# Mutations in a nanobody designed against Ail/OmpX

The target is an Enterobacterales protein of the Ail/OmpX family of outer-membrane β-barrels. The site comprises loops and adjoining strands, where hydrophobic side chains sit among polar and charged ones. The binder is a 126-residue nanobody (VHH).

Target sequence: MKSSIKVATLFMLAGMSGMAAANDTKSTVSLGYAFSNYKGNLSGNSPGANIKYNWEDLNSKWGVIGSVTRTSSDLKINNSDLKGSISHLSVLAGPSYAVSDMVSLYGLVGISHDRIKFPSEIGGADSVNSFAYGAGVRVTPISNWSVDLSYENMRNNRSEKTSEPLKIGTWAIGVGYSF

Starting binder: QVQLVESGGGLVQAGGSLRLSCAASGNTGIYSVMGWYRQTPGSQRELVATILIRIGRPAGNTNYVDSVKGRFTISGDNAKNTVYLQMSSLKPEDTAVYYCNLGRVTLRNGPDYDYWGQGTQVTVSS

Modelled complex:
């Protein structure tokens, strides 16, 4: 939890810096669809949403991007009608760099929080915080409008002795507006 | 692939006790519901008891059919991927083939992973 707070603080500071440095900066807000693919110990897919904010210094072409993603789905327990739920929340941030007038690249690191709830008959809830990382691209073909595509990966660092740890890969595709 | 190996069945007098074991091998997932069902000839399989197995954490809640509450206890050993059914105060109506079952927990659109053991006969003489 502490790492998520620090990442969120950095994102807020980057946004505030953009506001304070008015004439040579560009901010981009993106809203997108996210799709998490669970592998190994859990199997299946979860839809969701992604929001990104990118602050860029136009002179240096460097910037800072923050990303928040949430996906969720039902769980099934094979051999019964009972259902649980799973939710995935990630908060990532990192550097961005404009490689051309049209294309920017970025890297992301941060924390994911995954929560699993089971029906009362089976009982229990479980949650885990994990390191997450990713990368993406933003393409601006028209003035202030962009298309954003990213992939993030999460690995569970639990000391589980299974052959396949929990792995989540999440795609996000969205549209951004720059100001 | 998961394999289930059952043991501990047999013949016992009414009022006696037996302990069934079910060892799971293979990829059981991080969460699974394991349990015991029983079946007599000409009847459907009946749920007896279930337990939530969480790899690396204590087992979750247990659930029992009303006819065995207070007499049967299900427990799990997460280090050995094994569940046990302690049967006490056995009655002739408990006579059945007891099957171990494992259902992996997956997302709604994930594959179905439902595994069964071969069964072990429990006979309670009157």
């Amino acid at each position: 939890m502490k790492s998520s707070i620090k990442v969120a603080t950095l994102f807020m500071l980057a946004g505030m810096s953009g506001m304070a440095a008015a004439n040579d900066t560009k901010s981009t807000v993106s809203l997108g669809y996210a799709f998490s693919n669970y592998k190994g110990n859990l199997s299946g897919n979860s839809p969701g949403a992604n929001i990104k904010y990118n602050w860029e210094d136009l002179n240096s072409k460097w910037g800072v991007i923050g990303s928040v993603t949430r996906t969720s789905s039902d769980l099934k327990i094979n051999n019964s009608d009972l259902k649980g739920s799973i939710s995935h929340l990630s908060v990532l941030a990192g550097p961005s760099y404009a490689v051309s007038d049209m294309v920017s690249l970025y890297g992301l690191v941060g924390i994911s929080h995954d929560r699993i709830k089971f029906p009362s008959e089976i009982g229990g809830a479980d949650s885990v915080n994990s390191f997450a990382y990713g990368a993406g691209v933003r393409v601006t073909p028209i003035s202030n409008w962009s298309v954003d595509l990213s992939y993030e990966n999460m690995r569970n660092n639990r000391s589980e002795k299974t052959s396949e740890p929990l792995k989540i890969g999440t795609w996000a595709i969205g549209v951004g507006y720059s100001f | 692939q998961v394999q289930l190996v059952e043991s501990g069945g047999g013949l016992v007098q009414a009022g006696g006790s037996l302990r069934l074991s079910c060892a799971a091998s293979g990829n059981t997932g991080i969460y699974s519901v394991m349990g015991w069902y029983r079946q007599t000839p000409g009847s459907q399989r009946e749920l007896v008891a279930t337990i939530l197995i969480r790899i690396g954490r204590p087992a979750g809640n247990t659930n029992y059919v009303d006819s065995v509450k207070g007499r049967f206890t299900i427990s799990g050993d997460n280090a050995k991927n094994t569940v046990y059914l302690q049967m006490s105060s056995l009655k002739p109506e408990d006579t059945a083939v007891y099957y171990c079952n494992l259902g992996r927990v997956t997302l709604r659109n994930g594959p179905d992973y439902d595994y069964w053991g071969q069964g072990t006969q429990v006979t309670v003489s009157s």

Residues are numbered sequentially along each chain, not by an antibody scheme. All structures and outcomes are computational predictions assessed at the interface, not measurements. Mutations are always in the binder, and each mutant is made from and compared with the reference, the best design so far.

## T106→W

In CDR3, T106 pairs its backbone with that of target K76. If the binder is given T106→W, it is predicted to bind worse. Tryptophan keeps the pairing and packs on target S43, but binder N109 loses target N45, and binder N61 loses its backbone bond to target I122. The bulky ring probably displaces neighbouring contacts.

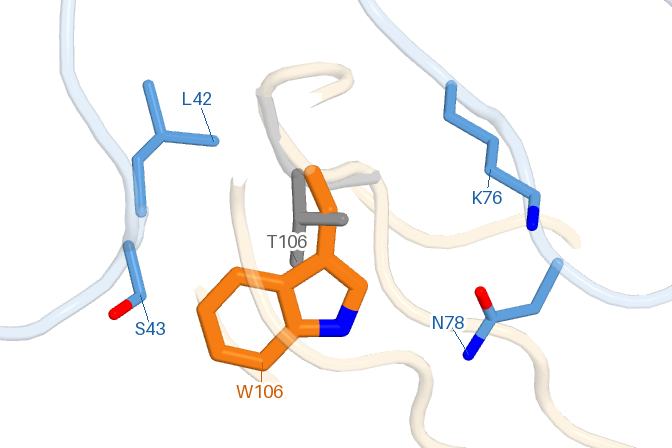
T106→W near target L42, S43, K76 and N78, with the old side chain gray, the new one orange and target residues blue. Here and below, any dashes link polar atoms that lie close in one sampled model; a bond that most other predictions lack is treated as absent in the text.

## Y31→N

Y31 in CDR1 packs on target I116, F118 and D126 and hydrogen-bonds to D126. The predicted affinity class for Y31→N is compromised. Asparagine only grazes I116 and F118 and loses D126. A polar amide may be a poor partner for this hydrophobic patch.

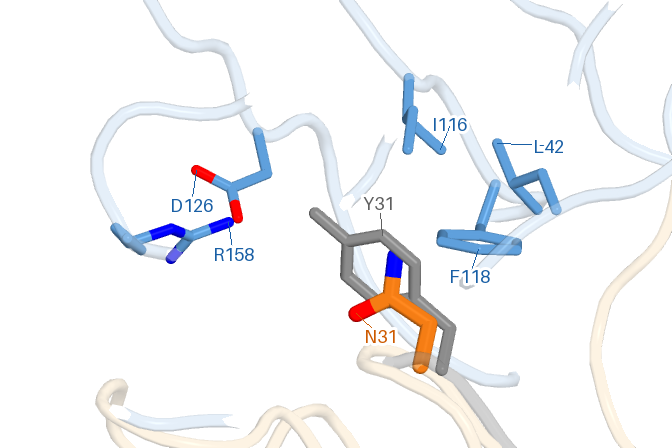
Y31→N beside target I116, F118 and D126.

## Y31→A and P111→R

This mutant removes the same tyrosine ring and replaces CDR3 P111, which packs on target S43. The variant is annotated as affinity-preserving in the prediction, and the reference stands. Alanine scarcely reaches target F118, and arginine scarcely reaches S43. However, binder I30 now packs on target I116 and binder R54 on F118. Neighbours may therefore cover for the missing ring, although the separate effects of the two mutations are unknown.

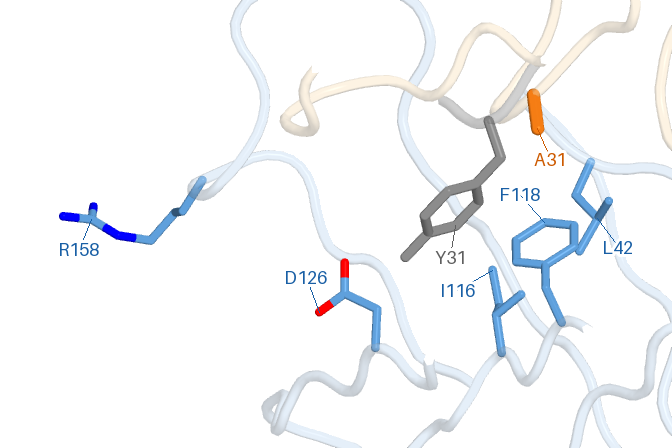
Y31→A beside target I116, F118 and D126.

## D114→S

D114 in CDR3 makes only glancing contact with target N78 and N79. D114→S is expected to leave the nanobody an equally good binder, and is not retained. Serine hydrogen-bonds to N79 without evident benefit, perhaps because an exposed bond largely replaces one with water.

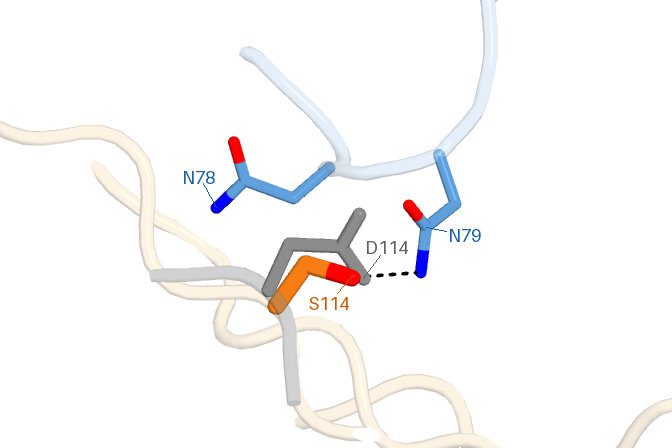
D114→S beside target N78 and N79.

## L52→M and P111→E

L52 in CDR2 packs on target F118 and I122, and P111 rests on target S43. Set against the reference, the double mutant has inferior predicted binding. Methionine keeps both hydrophobic partners, and the backbone of E111 hydrogen-bonds to target S43 and N78. These contacts do not explain the decline. Greater flexibility at either position could contribute.

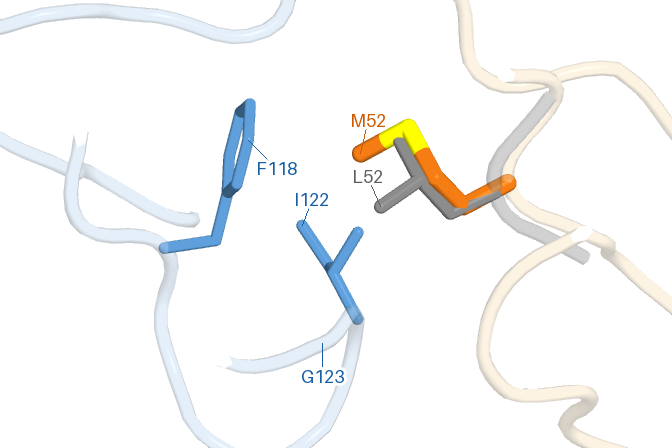
L52→M beside target F118, I122 and G123.

## G103→Y

G103 in CDR3 lies at the edge of contact with target N78. On computed evidence, G103→Y seems binding-neutral, so glycine stays. Tyrosine packs on target K76, I77 and N78, but binder N101 loses its hydrogen bond to target N79, while binder V105 and L107 lose packing on target F118 and L75, respectively. The gains and losses appear to cancel.

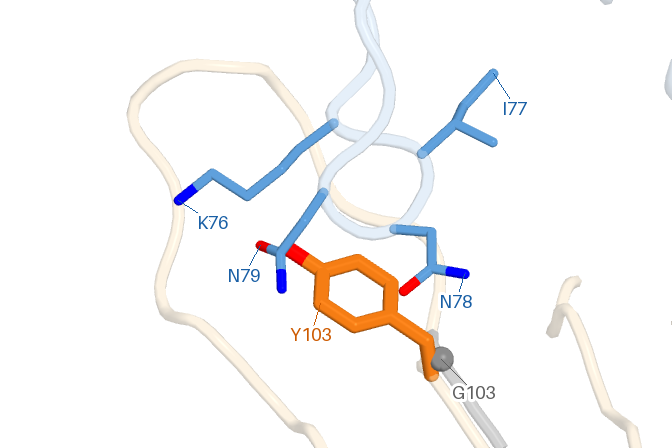
G103→Y beside target K76, I77, N78 and N79.

## Y113→A

Y113 in CDR3 only brushes target S43 and N78. Given Y113→A, the binder is predicted to bind better, and this mutant becomes the reference. Alanine itself hardly meets the target, but new hydrogen bonds join binder R104 and T106 to target N78, and the backbone of binder V33 to target N79. Removing a large, little-used ring plausibly lets the binder settle against this loop.

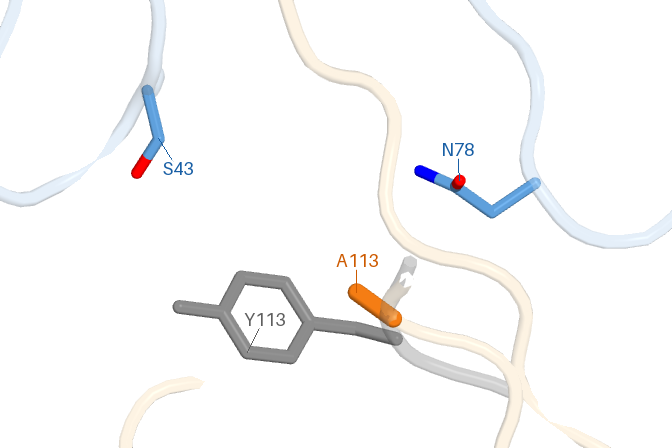
Y113→A near target S43 and N78.

## T106→W

In the current reference, T106 hydrogen-bonds to target N78 as well as pairing with the K76 backbone. The predicted affinity class for T106→W is severely compromised. Tryptophan retains both interactions and packs on target S43, but binder P111 loses its packing there, and binder N109 again loses target N45. The repeated loss suggests that bulk at this position disturbs the tip of CDR3.

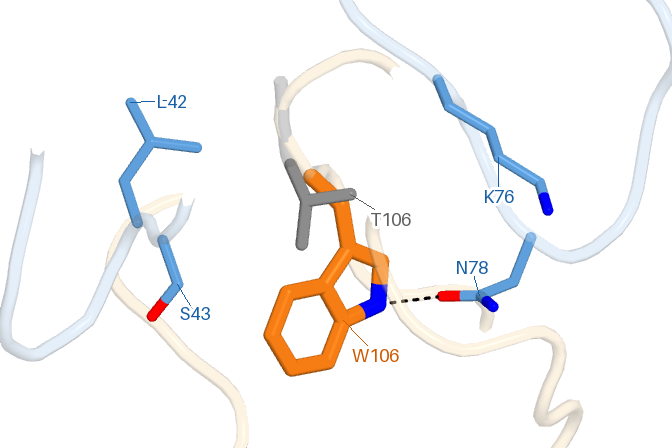
T106→W near target L42, S43, K76 and N78.

## R104→N

R104 in CDR3 hydrogen-bonds to target N78 through its backbone. Variant R104→N is annotated as affinity-lowering in the prediction. Asparagine preserves this bonding, so the contacts offer no clear explanation. A short polar side chain may be less suited to the local backbone shape.

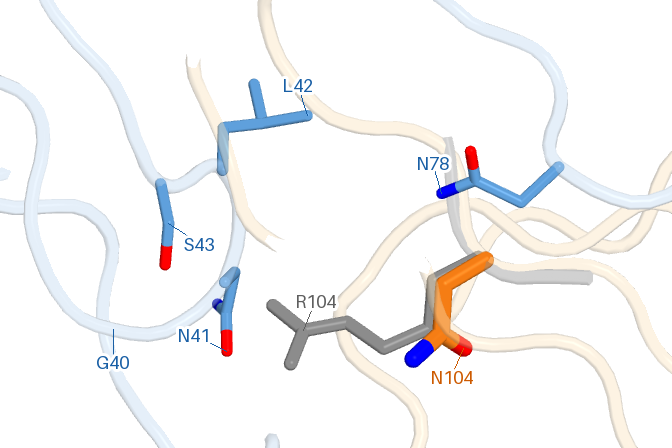
R104→N near target N41, S43 and N78.

## R57→E and L107→E

R57 in CDR2 forms a salt bridge with target D126. L107 in CDR3 packs among target Y38, S43 to S46, L75 and I86, and pairs with the S43 backbone. Together, R57→E and L107→E are predicted to leave a much weaker binder.

E57 bridges to target R158 instead. E107 touches target G44 and hydrogen-bonds to S73, but loses the backbone pairing and most of the packing, while binder N109 loses target N45. Placing a carboxylate in a partly hydrophobic recess may be costly, as may giving up the D126 bridge, but neither change is tested alone.

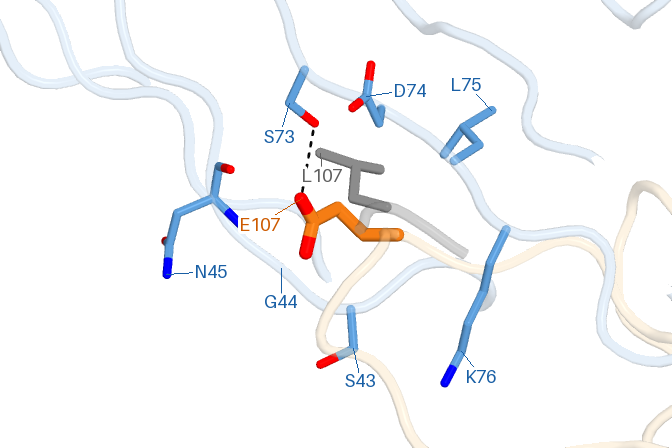
L107→E near target S43, G44, S73 and L75.

## N109→I and D114→E

N109 in CDR3 packs on target N45 and hydrogen-bonds to its backbone, while D114 now packs on target N78 and N79. Compared with the reference, this mutant's modelled binding is inferior. Isoleucine still packs on N45 but can bond only through its backbone. E114 keeps N78 alone, and binder R104 loses its bonds to that residue. Either the missing amide or the longer acid could be responsible.

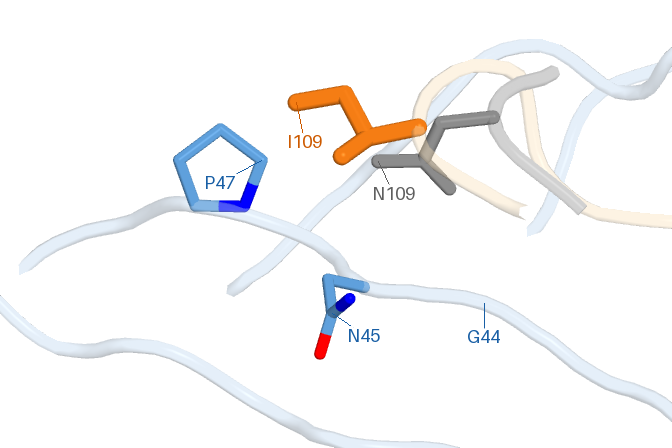
N109→I beside target G44, N45 and P47.

## N109→G

Here the side chain that packs on and bonds to target N45 is removed, with no other change. In the prediction, N109→G seems to hurt binding. Glycine loses N45 and makes only slight contact with target G44. Together with the preceding mutant, this suggests that asparagine helps secure the CDR3 tip.

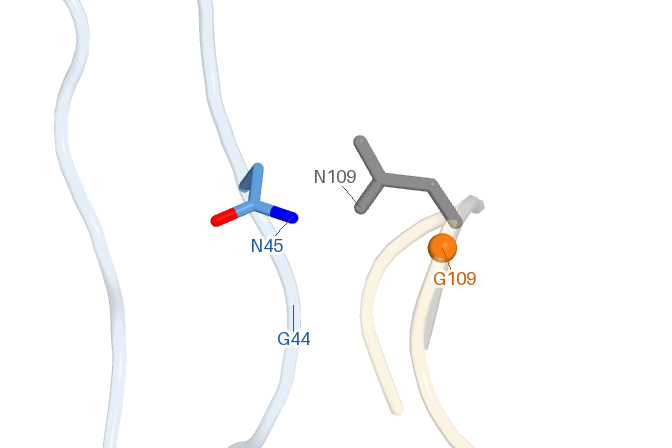
N109→G beside target G44 and N45.

## G110→P

The backbone of G110 in CDR3 hydrogen-bonds to target K76. With G110→P, the binder is expected to bind far worse. Proline makes no persistent target contact, and the losses spread: binder V33 loses its bond to target N79, and binder N61 loses its bond to S120 and its backbone pairing with I122. The rigid ring probably forbids a turn that glycine allows, shifting the whole pose.

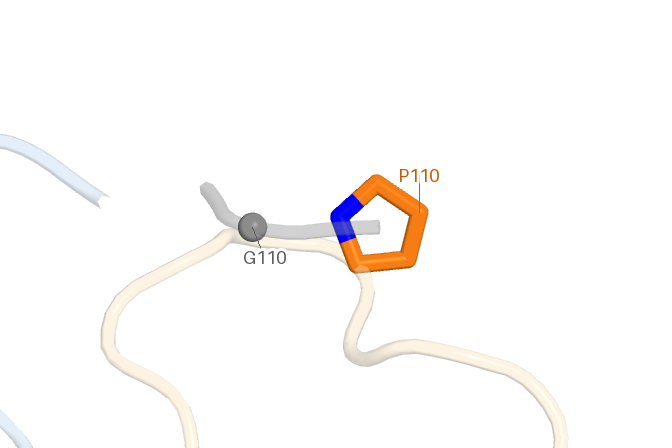
G110→P with the old binder overlaid on the new pose, and no target residue near enough to draw.

## I30→L

I30 in CDR1 packs on target N41. The predicted affinity class for I30→L is improved, and the mutant becomes the reference. Leucine keeps this packing, adds a backbone pairing with N41 and reaches target R158. Moving the side-chain branch away from the backbone may allow a closer approach while preserving hydrophobic character.

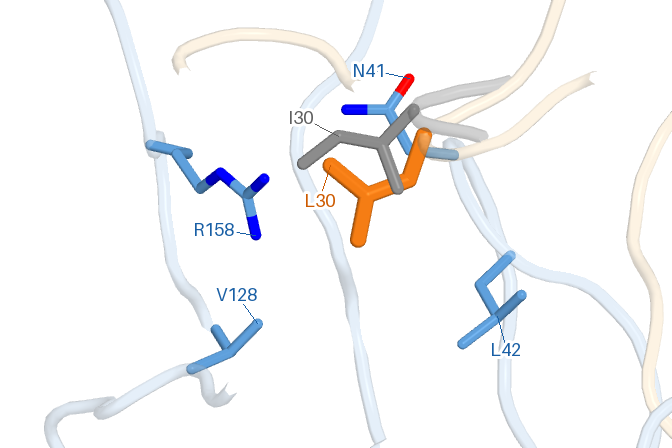
I30→L near target N41, L42 and R158.

## R104→I

R104 now hydrogen-bonds to target S43 in addition to its backbone bonding with N78. Variant R104→I is annotated as affinity-preserving by prediction, and arginine stays. Isoleucine loses S43 but keeps N78. The positive charge thus appears dispensable, and the earlier decline with asparagine is unlikely to reflect charge loss alone.

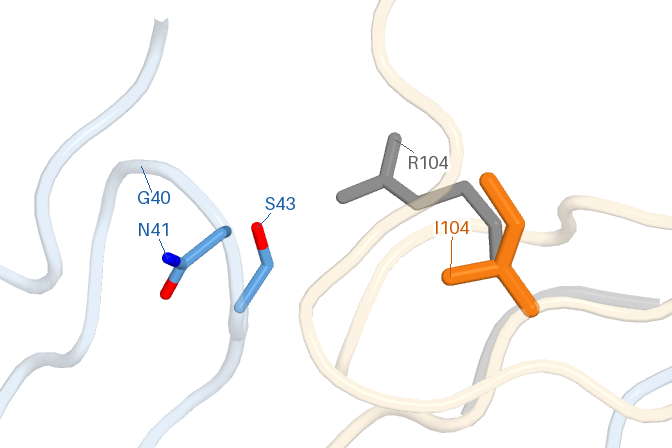
R104→I near target G40, N41 and S43.

## V33→L and L107→G

V33 in CDR1 packs on target I77 and I122 and bonds through its backbone to N79. L107 fills the recess lined by target Y38, L42 to N45, S73, L75 and I86, and pairs with the S43 backbone. V33→L with L107→G is predicted to leave a stronger binder, and both are retained.

L33 packs on I77 and N79, keeping the backbone bond but leaving I122. G107 keeps only the S43 pairing. Elsewhere, binder R54 gains a salt bridge to target D126, binder V105 packs on I77 and binder Y31 packs on R158. Filling the recess is evidently not essential in this model. A flexible glycine and a longer side chain at 33 may let the loops reseat, but their contributions cannot be separated.

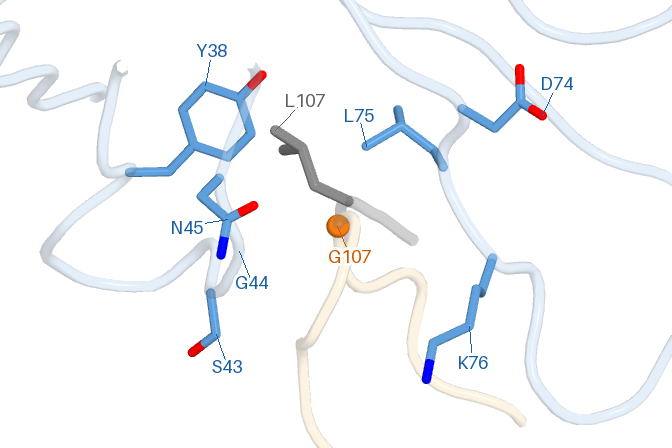
L107→G near target Y38, S43, N45 and L75.

## Final design and interface preferences

The best design carries I30→L, V33→L, L107→G and Y113→A. It is predicted to bind far better than the starting nanobody, and its interface is modelled with confidence.

Final binder: QVQLVESGGGLVQAGGSLRLSCAASGNTGLYSLMGWYRQTPGSQRELVATILIRIGRPAGNTNYVDSVKGRFTISGDNAKNTVYLQMSSLKPEDTAVYYCNLGRVTGRNGPDADYWGQGTQVTVSS

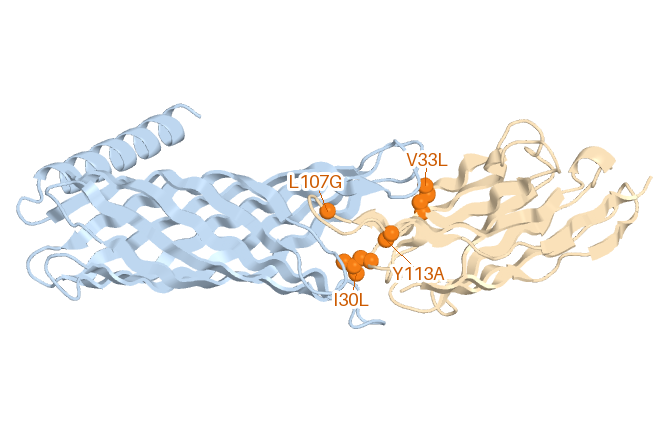
The final complex, with the target pale blue, the binder pale orange and side chains that differ from the start as orange spheres.

The predictions favor a CDR3 held largely by backbone hydrogen bonds, with binder R104, T106, G107 and R108 pairing with target N78, K76, S43 and N45, respectively. Around these, they favor a small residue at binder 106, asparagine at 109, glycine at 110 and alanine rather than tyrosine at 113. Position 104 accepts arginine or isoleucine, and glycine at 107 is favored when accompanied by leucine at 33.

Hydrophobic side chains supply much of the packing: binder L30 on target N41 and L42, L33 and V105 on I77, and Y31 and L52 on F118. The Y31 ring may be replaceable when neighbours compensate. Binder R54 and R57 pair with target D126, and binder D112 with target K76, although none of these charges is tested alone.

The predictions disfavor tryptophan at binder 106, proline at 110, glycine at 109 and asparagine at 31 or 104. They also disfavor glutamates at 57 and 107 together and, less severely, the pairs L52→M with P111→E and N109→I with D114→E. Overall, they favor side chains that let the binder's backbone lie against the target over bulk that adds contacts at a neighbour's expense.